Designing a minibinder against tRNA-specific adenosine deaminase

The site on this tRNA-specific adenosine deaminase from Eubacteriales poses a problem of mixed chemistry. Its helices place leucines and a phenylalanine among lysines and glutamates, so a binder has to cover greasy side chains while leaving nearby charges either paired or in water. All structures and binding outcomes here come from computation, not measurement.

Target sequence: MIDEQVNAAEKHILYMKEALAEAEKAFLLGEVPVGAVVVYNDRIIGRGHNLRETMQDGSAHAEIVALRQAAALREDWRLSGSSIYTTVEPCPMCAGALLMFRVENLIYGVKDPKAGAVDSLIDIVRDTRFNHQVKVISGVLEEECKDIIQKFFQQLRKKEEN

Starting binder, 75 residues: MDLEKMSKEELIAYARSALARARDIRDNGGSFEDYYNTRREAVQAAYVLSDRVNGDTKSDPDIAEVMQELIREPQ

Structure prediction before any mutation:
Amino acid sequence: MIDEQVNAAEKHILYMKEALAEAEKAFLLGEVPVGAVVVYNDRIIGRGHNLRETMQDGSAHAEIVALRQAAALREDWRLSGSSIYTTVEPCPMCAGALLMFRVENLIYGVKDPKAGAVDSLIDIVRDTRFNHQVKVISGVLEEECKDIIQKFFQQLRKKEEN
Amino acid sequence: MDLEKMSKEELIAYARSALARARDIRDNGGSFEDYYNTRREAVQAAYVLSDRVNGDTKSDPDIAEVMQELIREPQ
Repeated sequence: MIDEQVNAAEKHILYMKEALAEAEKAFLLGEVPVGAVVVYNDRIIGRGHNLRETMQDGSAHAEIVALRQAAALREDWRLSGSSIYTTVEPCPMCAGALLMFRVENLIYGVKDPKAGAVDSLIDIVRDTRFNHQVKVISGVLEEECKDIIQKFFQQLRKKEEN
Repeated sequence: MDLEKMSKEELIAYARSALARARDIRDNGGSFEDYYNTRREAVQAAYVLSDRVNGDTKSDPDIAEVMQELIREPQ
């Protein structure tokens, strides 16, 4: 019992580090540093980071990029049994996408008080009125996920002041 | 190691050395944990470089090049 819980927690940290590595790429591209990975059967089947400015595509969030890659790899839009790891709480668009792709588990790092649609503004993924719900774990590598976001906006603020 | 005190050239060399070591770990079957920690040494130097140009990393060709070396990963 304890070994399974410790192993699960260790896996969450491992995969959140993978998502955080994606966020770091977004940072270096000048994008808001959000990263995500989709995991199925202990394998990463999708990776994404924020590409909104790079692609001039308002839907190019880390989660959407990762979900689309995962579905293409599985050749199935149904990502049943999959877990998504994202460094920041999903917005309404991405929370809705988790339902549409039938994702089983969401693991996220830091809350988004302004746009979060899981534990902040609204709860889309656990609303029983939908035909699918997502299990949620929050706070995995929370401080690391928060720090990269804060670093980005501090740097952006300095740019605007100069 | 105090990255904030390094010159631009020293930071770029530090980042490239760390990235090379991280790739060696990956290519020789090392753990993801060891790869991740070693790669983050390079990322920490990249953060200092980015901060010195207020996020305008494309304004300096040498900084831009090392950023692309770090970003260059399989999708």

The binder's second helix supplies most of the starting interface. Phe32 rests on target Leu14 and Glu18, Glu33 and Tyr36 meet target Lys17, and Arg40 and Val43 meet target Glu24. Further along, Tyr47 lies against target Phe27, Ile148 and Lys151, and Ser50 hydrogen-bonds to target Gln155. From the third helix, Met67, Leu70 and Ile71 gather around target Leu28.

Every substitution is in the binder. Each mutant is built from and compared with the baseline, the best design so far, which changes only when predicted binding becomes stronger.

1. Tyrosine 36 to alanine makes predicted binding far weaker. In the baseline, this second-helix ring lies against target Lys17, whereas the mutant cannot be placed on the target with confidence. A methyl group probably cannot replace the broad surface that the ring offers the lysine's hydrocarbon stem.

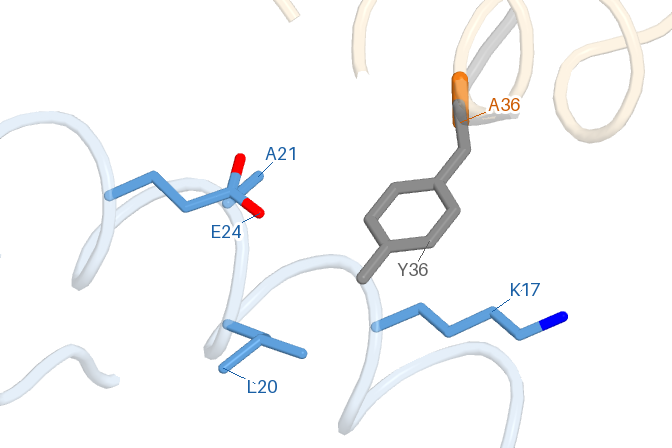
Tyrosine 36 to alanine, with the old side chain in gray, the new one in orange, and target Lys17, Leu20, Ala21 and Glu24 in blue. Only one of the repeated predictions is pictured each time, with dashes for its possible hydrogen bonds; the text counts only contacts that most of the models share.

2. With tyrosine 36 to glutamate, predicted binding is weaker. Although an acid could in principle pair with target Lys17, Glu36 finds no lasting partner. Binder Phe32 also loses its packing and Glu33 its salt bridge, while contacts appear at target Lys25 and Leu28. Both mutants at position 36 suggest that the ring's packing is what matters.

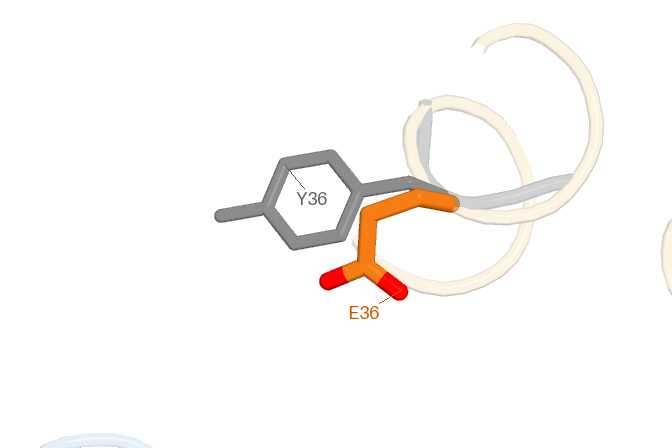
Tyrosine 36 to glutamate, with the old binder laid onto the new pose and no target residue near enough to draw.

3. Isoleucine 71 to leucine, together with glutamate 73 to alanine, gives much weaker predicted binding. Leu71 keeps the third helix against target Leu28 and Leu29 and adds target Lys25, which loop position 73 only grazes before and after. These contacts do not explain the drop, and neither substitution can be blamed alone.

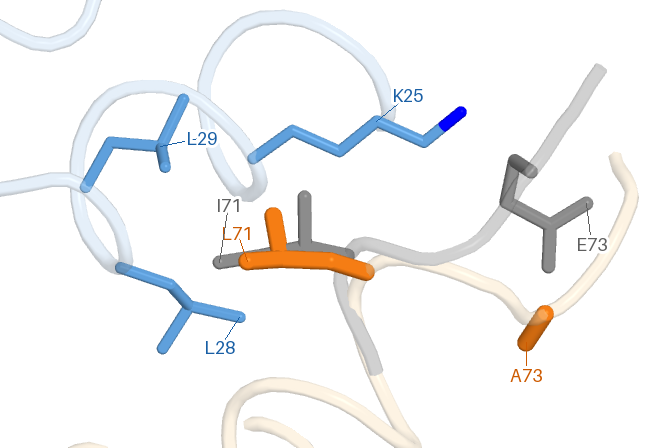
Isoleucine 71 to leucine and glutamate 73 to alanine, with target Lys25, Leu28 and Leu29.

4. Changing aspartate 51 to asparagine leaves predicted binding about the same. On the second helix, the acid only brushes target Gln155 and Lys158. The amide hydrogen-bonds to that glutamine, and binder Phe32 picks up target Lys17. An exposed hydrogen bond may gain little because it replaces one to water. Asp51 stays.

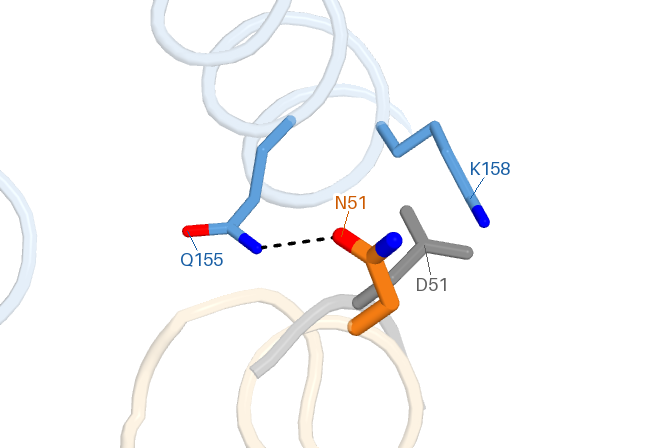
Aspartate 51 to asparagine, with target Gln155 and Lys158.

5. Glutamate 73 to asparagine weakens predicted binding. This residue in the binder's tail goes from a glancing contact with target Lys25 to a hydrogen bond. Losing the negative charge near that lysine may cost more than the bond returns, a reading that also fits the alanine in mutant 3.

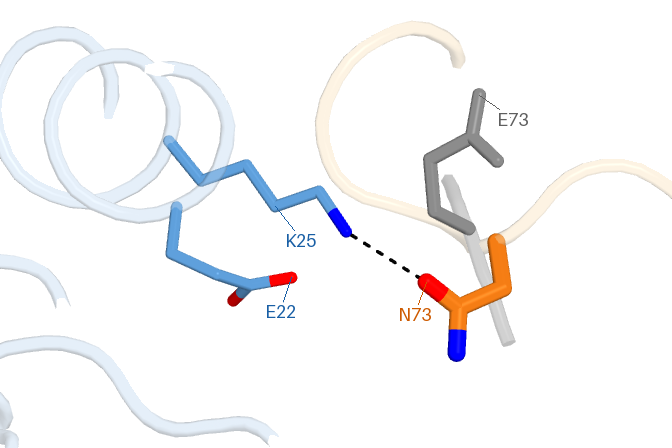
Glutamate 73 to asparagine, with target Glu22 and Lys25.

6. Predicted binding is essentially unchanged by asparagine 54 to aspartate. In the loop after the second helix, this position trades packing against target Lys158 for packing against target Lys159 and a hydrogen bond to target Asn162. Binder Phe32 again reaches target Lys17. The exchange appears roughly even, and the baseline keeps Asn54.

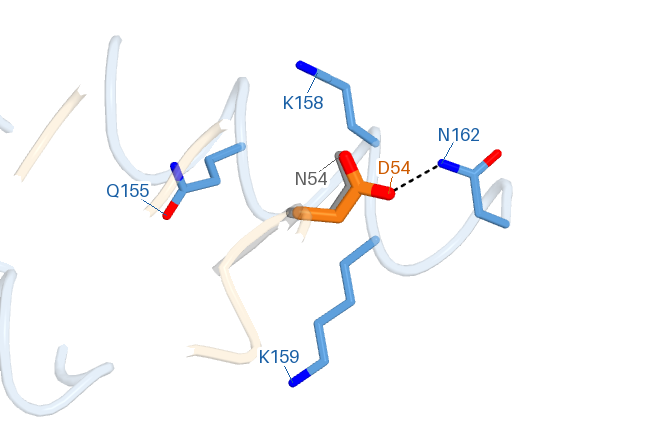
Asparagine 54 to aspartate, with target Gln155, Lys158, Lys159 and Asn162.

7. Glycine 55 to glutamine results in far weaker predicted binding. The glycine skims target Gln155, while its replacement holds no contact, although binder Tyr47 and Asp51 now engage that target residue. Glycine allows backbone angles that other residues resist, so a side chain here may strain the loop.

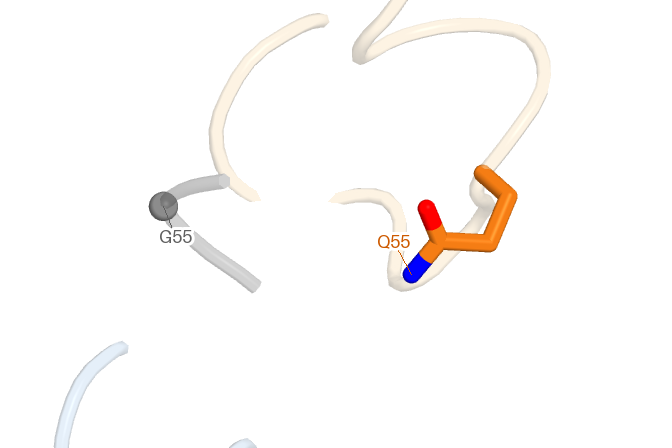
Glycine 55 to glutamine, with the old binder laid onto the new pose and no target residue within drawing range.

8. Combining phenylalanine 32 to tyrosine with glutamate 33 to aspartate keeps predicted binding level. At the start of the second helix, the ring still covers target Leu14 and Glu18, and the shorter acid still pairs with target Lys17. Binder Gln75 gains contact with target Ala21. The chemistry seems largely preserved, and this pair is not carried forward.

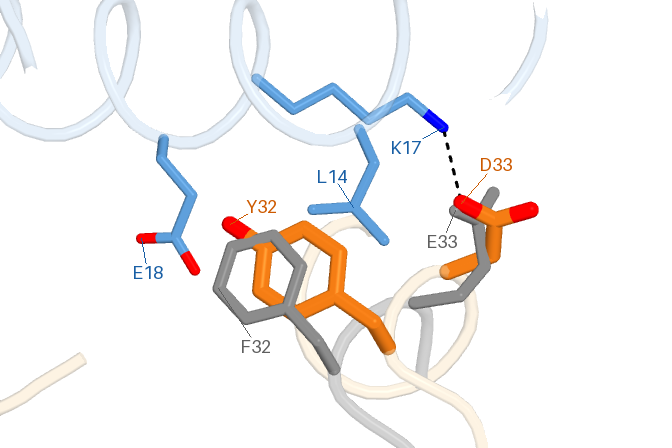
Phenylalanine 32 to tyrosine and glutamate 33 to aspartate, with target Leu14, Lys17 and Glu18.

9. Proline 74 to arginine makes predicted binding stronger. The proline in the binder's tail has no consistent partner, but the long, positive arginine forms a salt bridge with target Glu18. That attraction apparently outweighs repulsion from nearby target Arg47, and removing proline may also free the backbone. Arg74 enters the baseline.

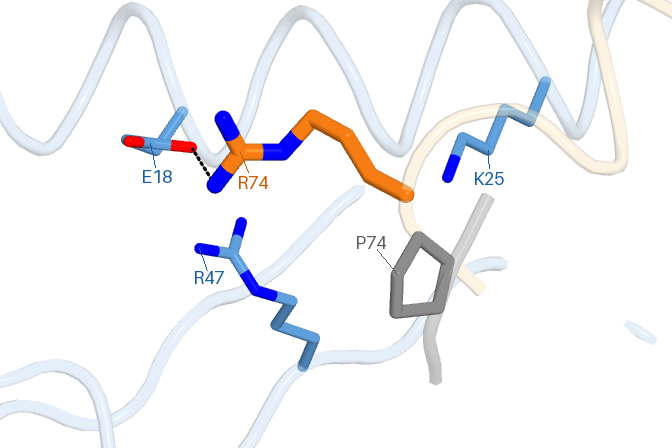
Proline 74 to arginine, with target Glu18, Lys25 and Arg47.

10. With glycine 55 to serine, predicted binding is much weaker. The light touch on target Gln155 gives way to no stable contact, and binder Arg39 loses its packing and hydrogen bond at target Ala21. New packing by binder Tyr47 and Asp51 does not compensate. Since small serine and larger glutamine both fare poorly, the loop probably depends on glycine's backbone freedom.

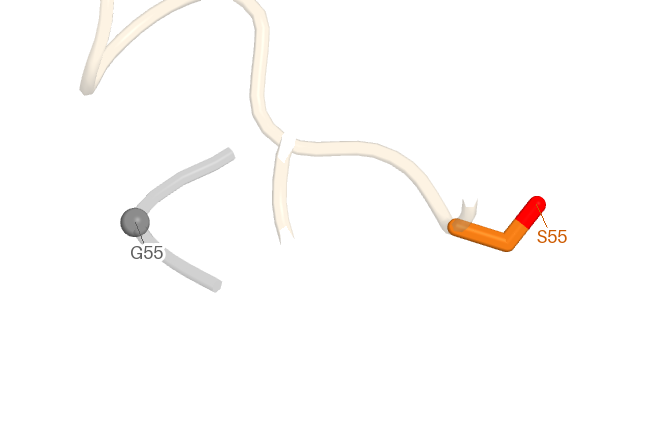
Glycine 55 to serine, with the old binder laid onto the new pose and no target residue close enough to show.

11. Valine 43 to leucine, paired with asparagine 54 to proline, leaves predicted binding far weaker. In the baseline, Val43 sits against target Glu24 and Asn54 lightly touches the target's C-terminal stretch. The mutant has no reliable bound arrangement. Leucine could crowd the interface or proline could distort the loop, but their effects cannot be separated.

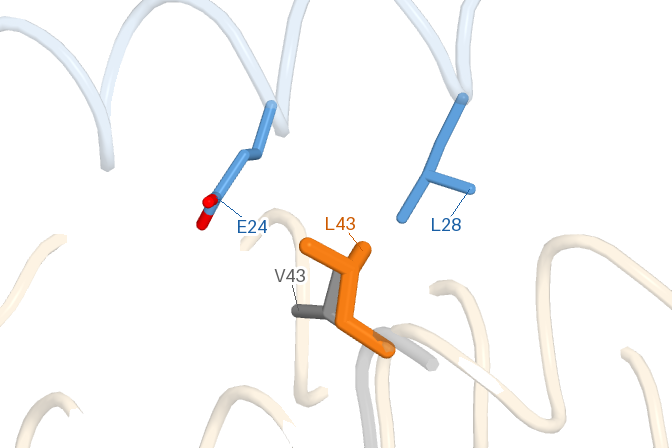
Valine 43 to leucine, with target Glu24 and Leu28.

12. Glutamate 33 to aspartate, together with threonine 57 to asparagine, strengthens predicted binding. Asp33 retains the salt bridge to target Lys17. Where the loop threonine only grazes target Leu28, Asn57 hydrogen-bonds to its backbone. Binder Ala46 also settles against that leucine, while Phe32 leaves target Leu14. Mutant 8 hints that Asp33 adds little, but neither substitution is tested alone. Both join the baseline.

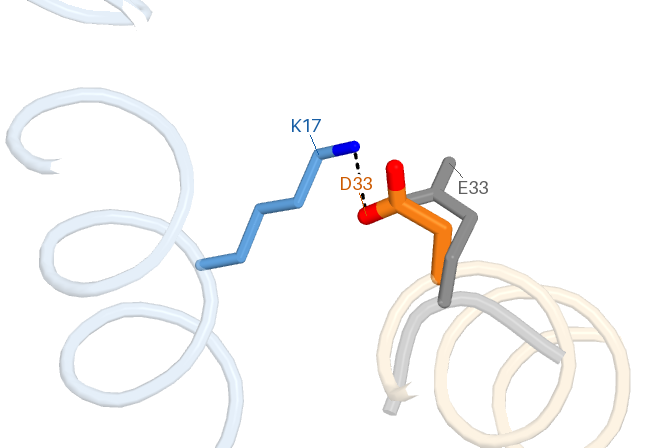
Glutamate 33 to aspartate, with target Lys17.

13. Changing asparagine 57 to valine yields weaker predicted binding. Valine's side chain cannot hydrogen-bond, and the link to the backbone of target Leu28 fades to a marginal contact. This supports a useful role for the amide, and Asn57 stays.

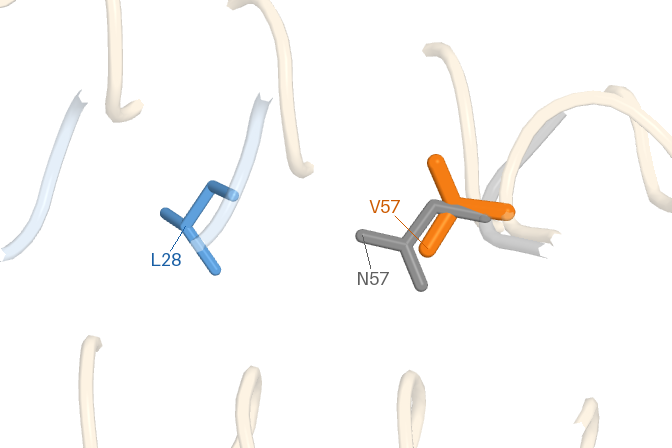
Asparagine 57 to valine, with target Leu28.

14. After arginine 40 to valine and asparagine 57 to lysine, predicted binding is far weaker. The baseline uses these positions for a salt bridge to target Glu24 and the hydrogen bond to target Leu28, and no trustworthy complex emerges for the mutant. Valine has no charge and lysine differs from asparagine in reach, so either or both could be responsible.

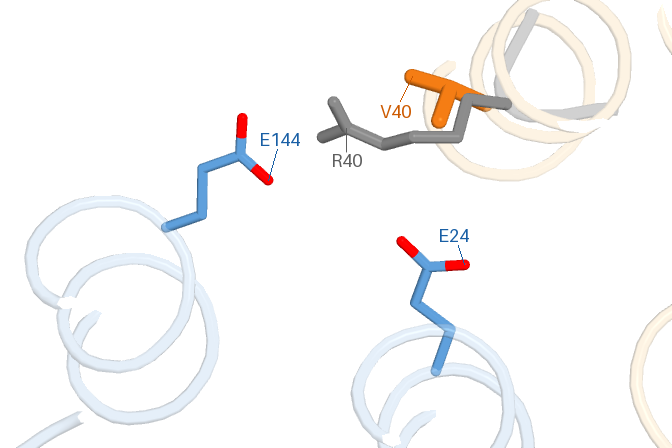
Arginine 40 to valine, with the mutant laid onto the earlier design's pose beside target Glu24 and Glu144.

15. Arginine 26 to tyrosine gives stronger predicted binding. Neither side chain at this first-helix position keeps contact with the target, so the effect is presumably indirect. Binder Phe32 regains target Leu14, Asp51 swaps a salt bridge with target Lys158 for a hydrogen bond to target Gln155, and the Arg74 bridge to target Glu18, seen in mutant 9, appears again. Binder Gln75 loses a hydrogen bond to target Lys25. These shifts reveal no clear cause. Tyr26 is carried forward.

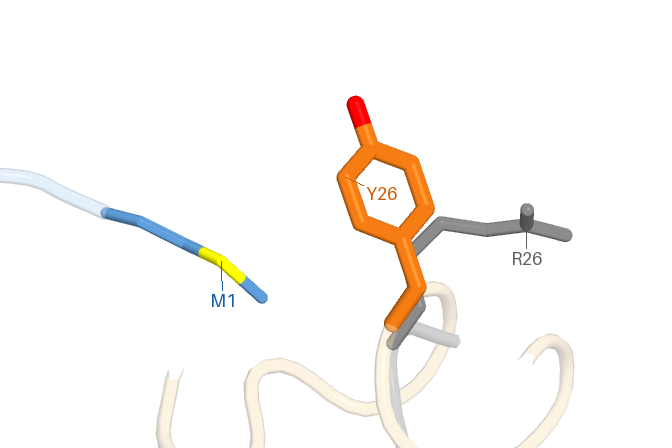
Arginine 26 to tyrosine, with target Met1.

16. Alanine 46 to lysine makes predicted binding much weaker. The alanine's methyl group on the second helix fits against target Leu28, and the lysine mutant has no dependable placement. A long, charged side chain probably finds neither room nor enough water in this greasy spot.

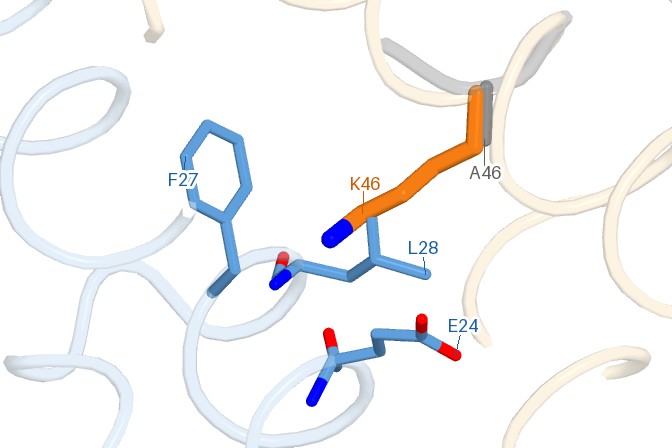
Alanine 46 to lysine, with the mutant laid onto the earlier design's pose beside target Glu24, Phe27 and Leu28.

The best design is mutant 15, which carries arginine 26 to tyrosine, glutamate 33 to aspartate, threonine 57 to asparagine and proline 74 to arginine. Its predicted binding is far stronger than that of the starting binder, and its interface is modelled with confidence.

Final sequence: MDLEKMSKEELIAYARSALARARDIYDNGGSFDDYYNTRREAVQAAYVLSDRVNGDNKSDPDIAEVMQELIRERQ

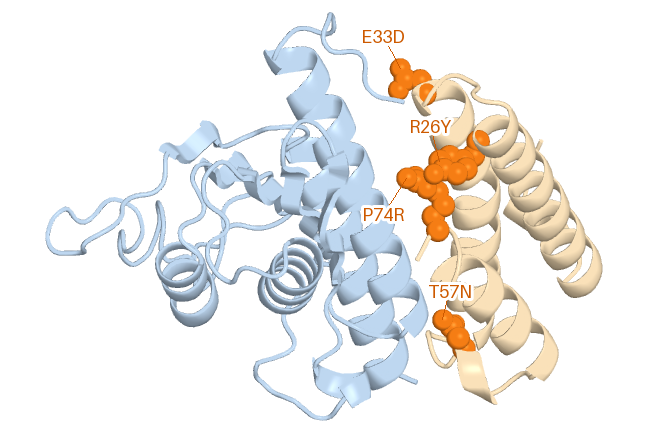
The whole final complex, with the target in pale blue, the binder in pale orange and the side chains that differ from the start as orange spheres.

For this target, the predictions favor hydrophobic packing bordered by matched polar groups. Binder Ala46, Met67, Leu70 and Ile71 surround target Leu28. Aromatic rings at binder positions 32, 36 and 47 cover target Leu14, Lys17 and Phe27, with the most direct evidence for Tyr36. An acid at binder position 33 pairs with target Lys17, while Arg39 and Arg40 bridge to target Glu24 and Val43 rests against it. Binder Ser50 and Asp51 supply hydrogen bonds to target Gln155.

At the binder's edges, the predictions favor glycine at 55, an asparagine at 57 that reaches the target backbone, glutamate at 73 near target Lys25 and arginine at 74 facing target Glu18. They also prefer tyrosine to arginine at 26, for unclear reasons. They argue against removing the ring at 36, putting a long charged residue at 46 or adding a side chain at 55. The paired substitutions at 71 and 73, 43 and 54, and 40 and 57 are disfavored too. An extra hydrogen bond does not by itself ensure stronger predicted binding, so weigh each new contact against what the old residue provides.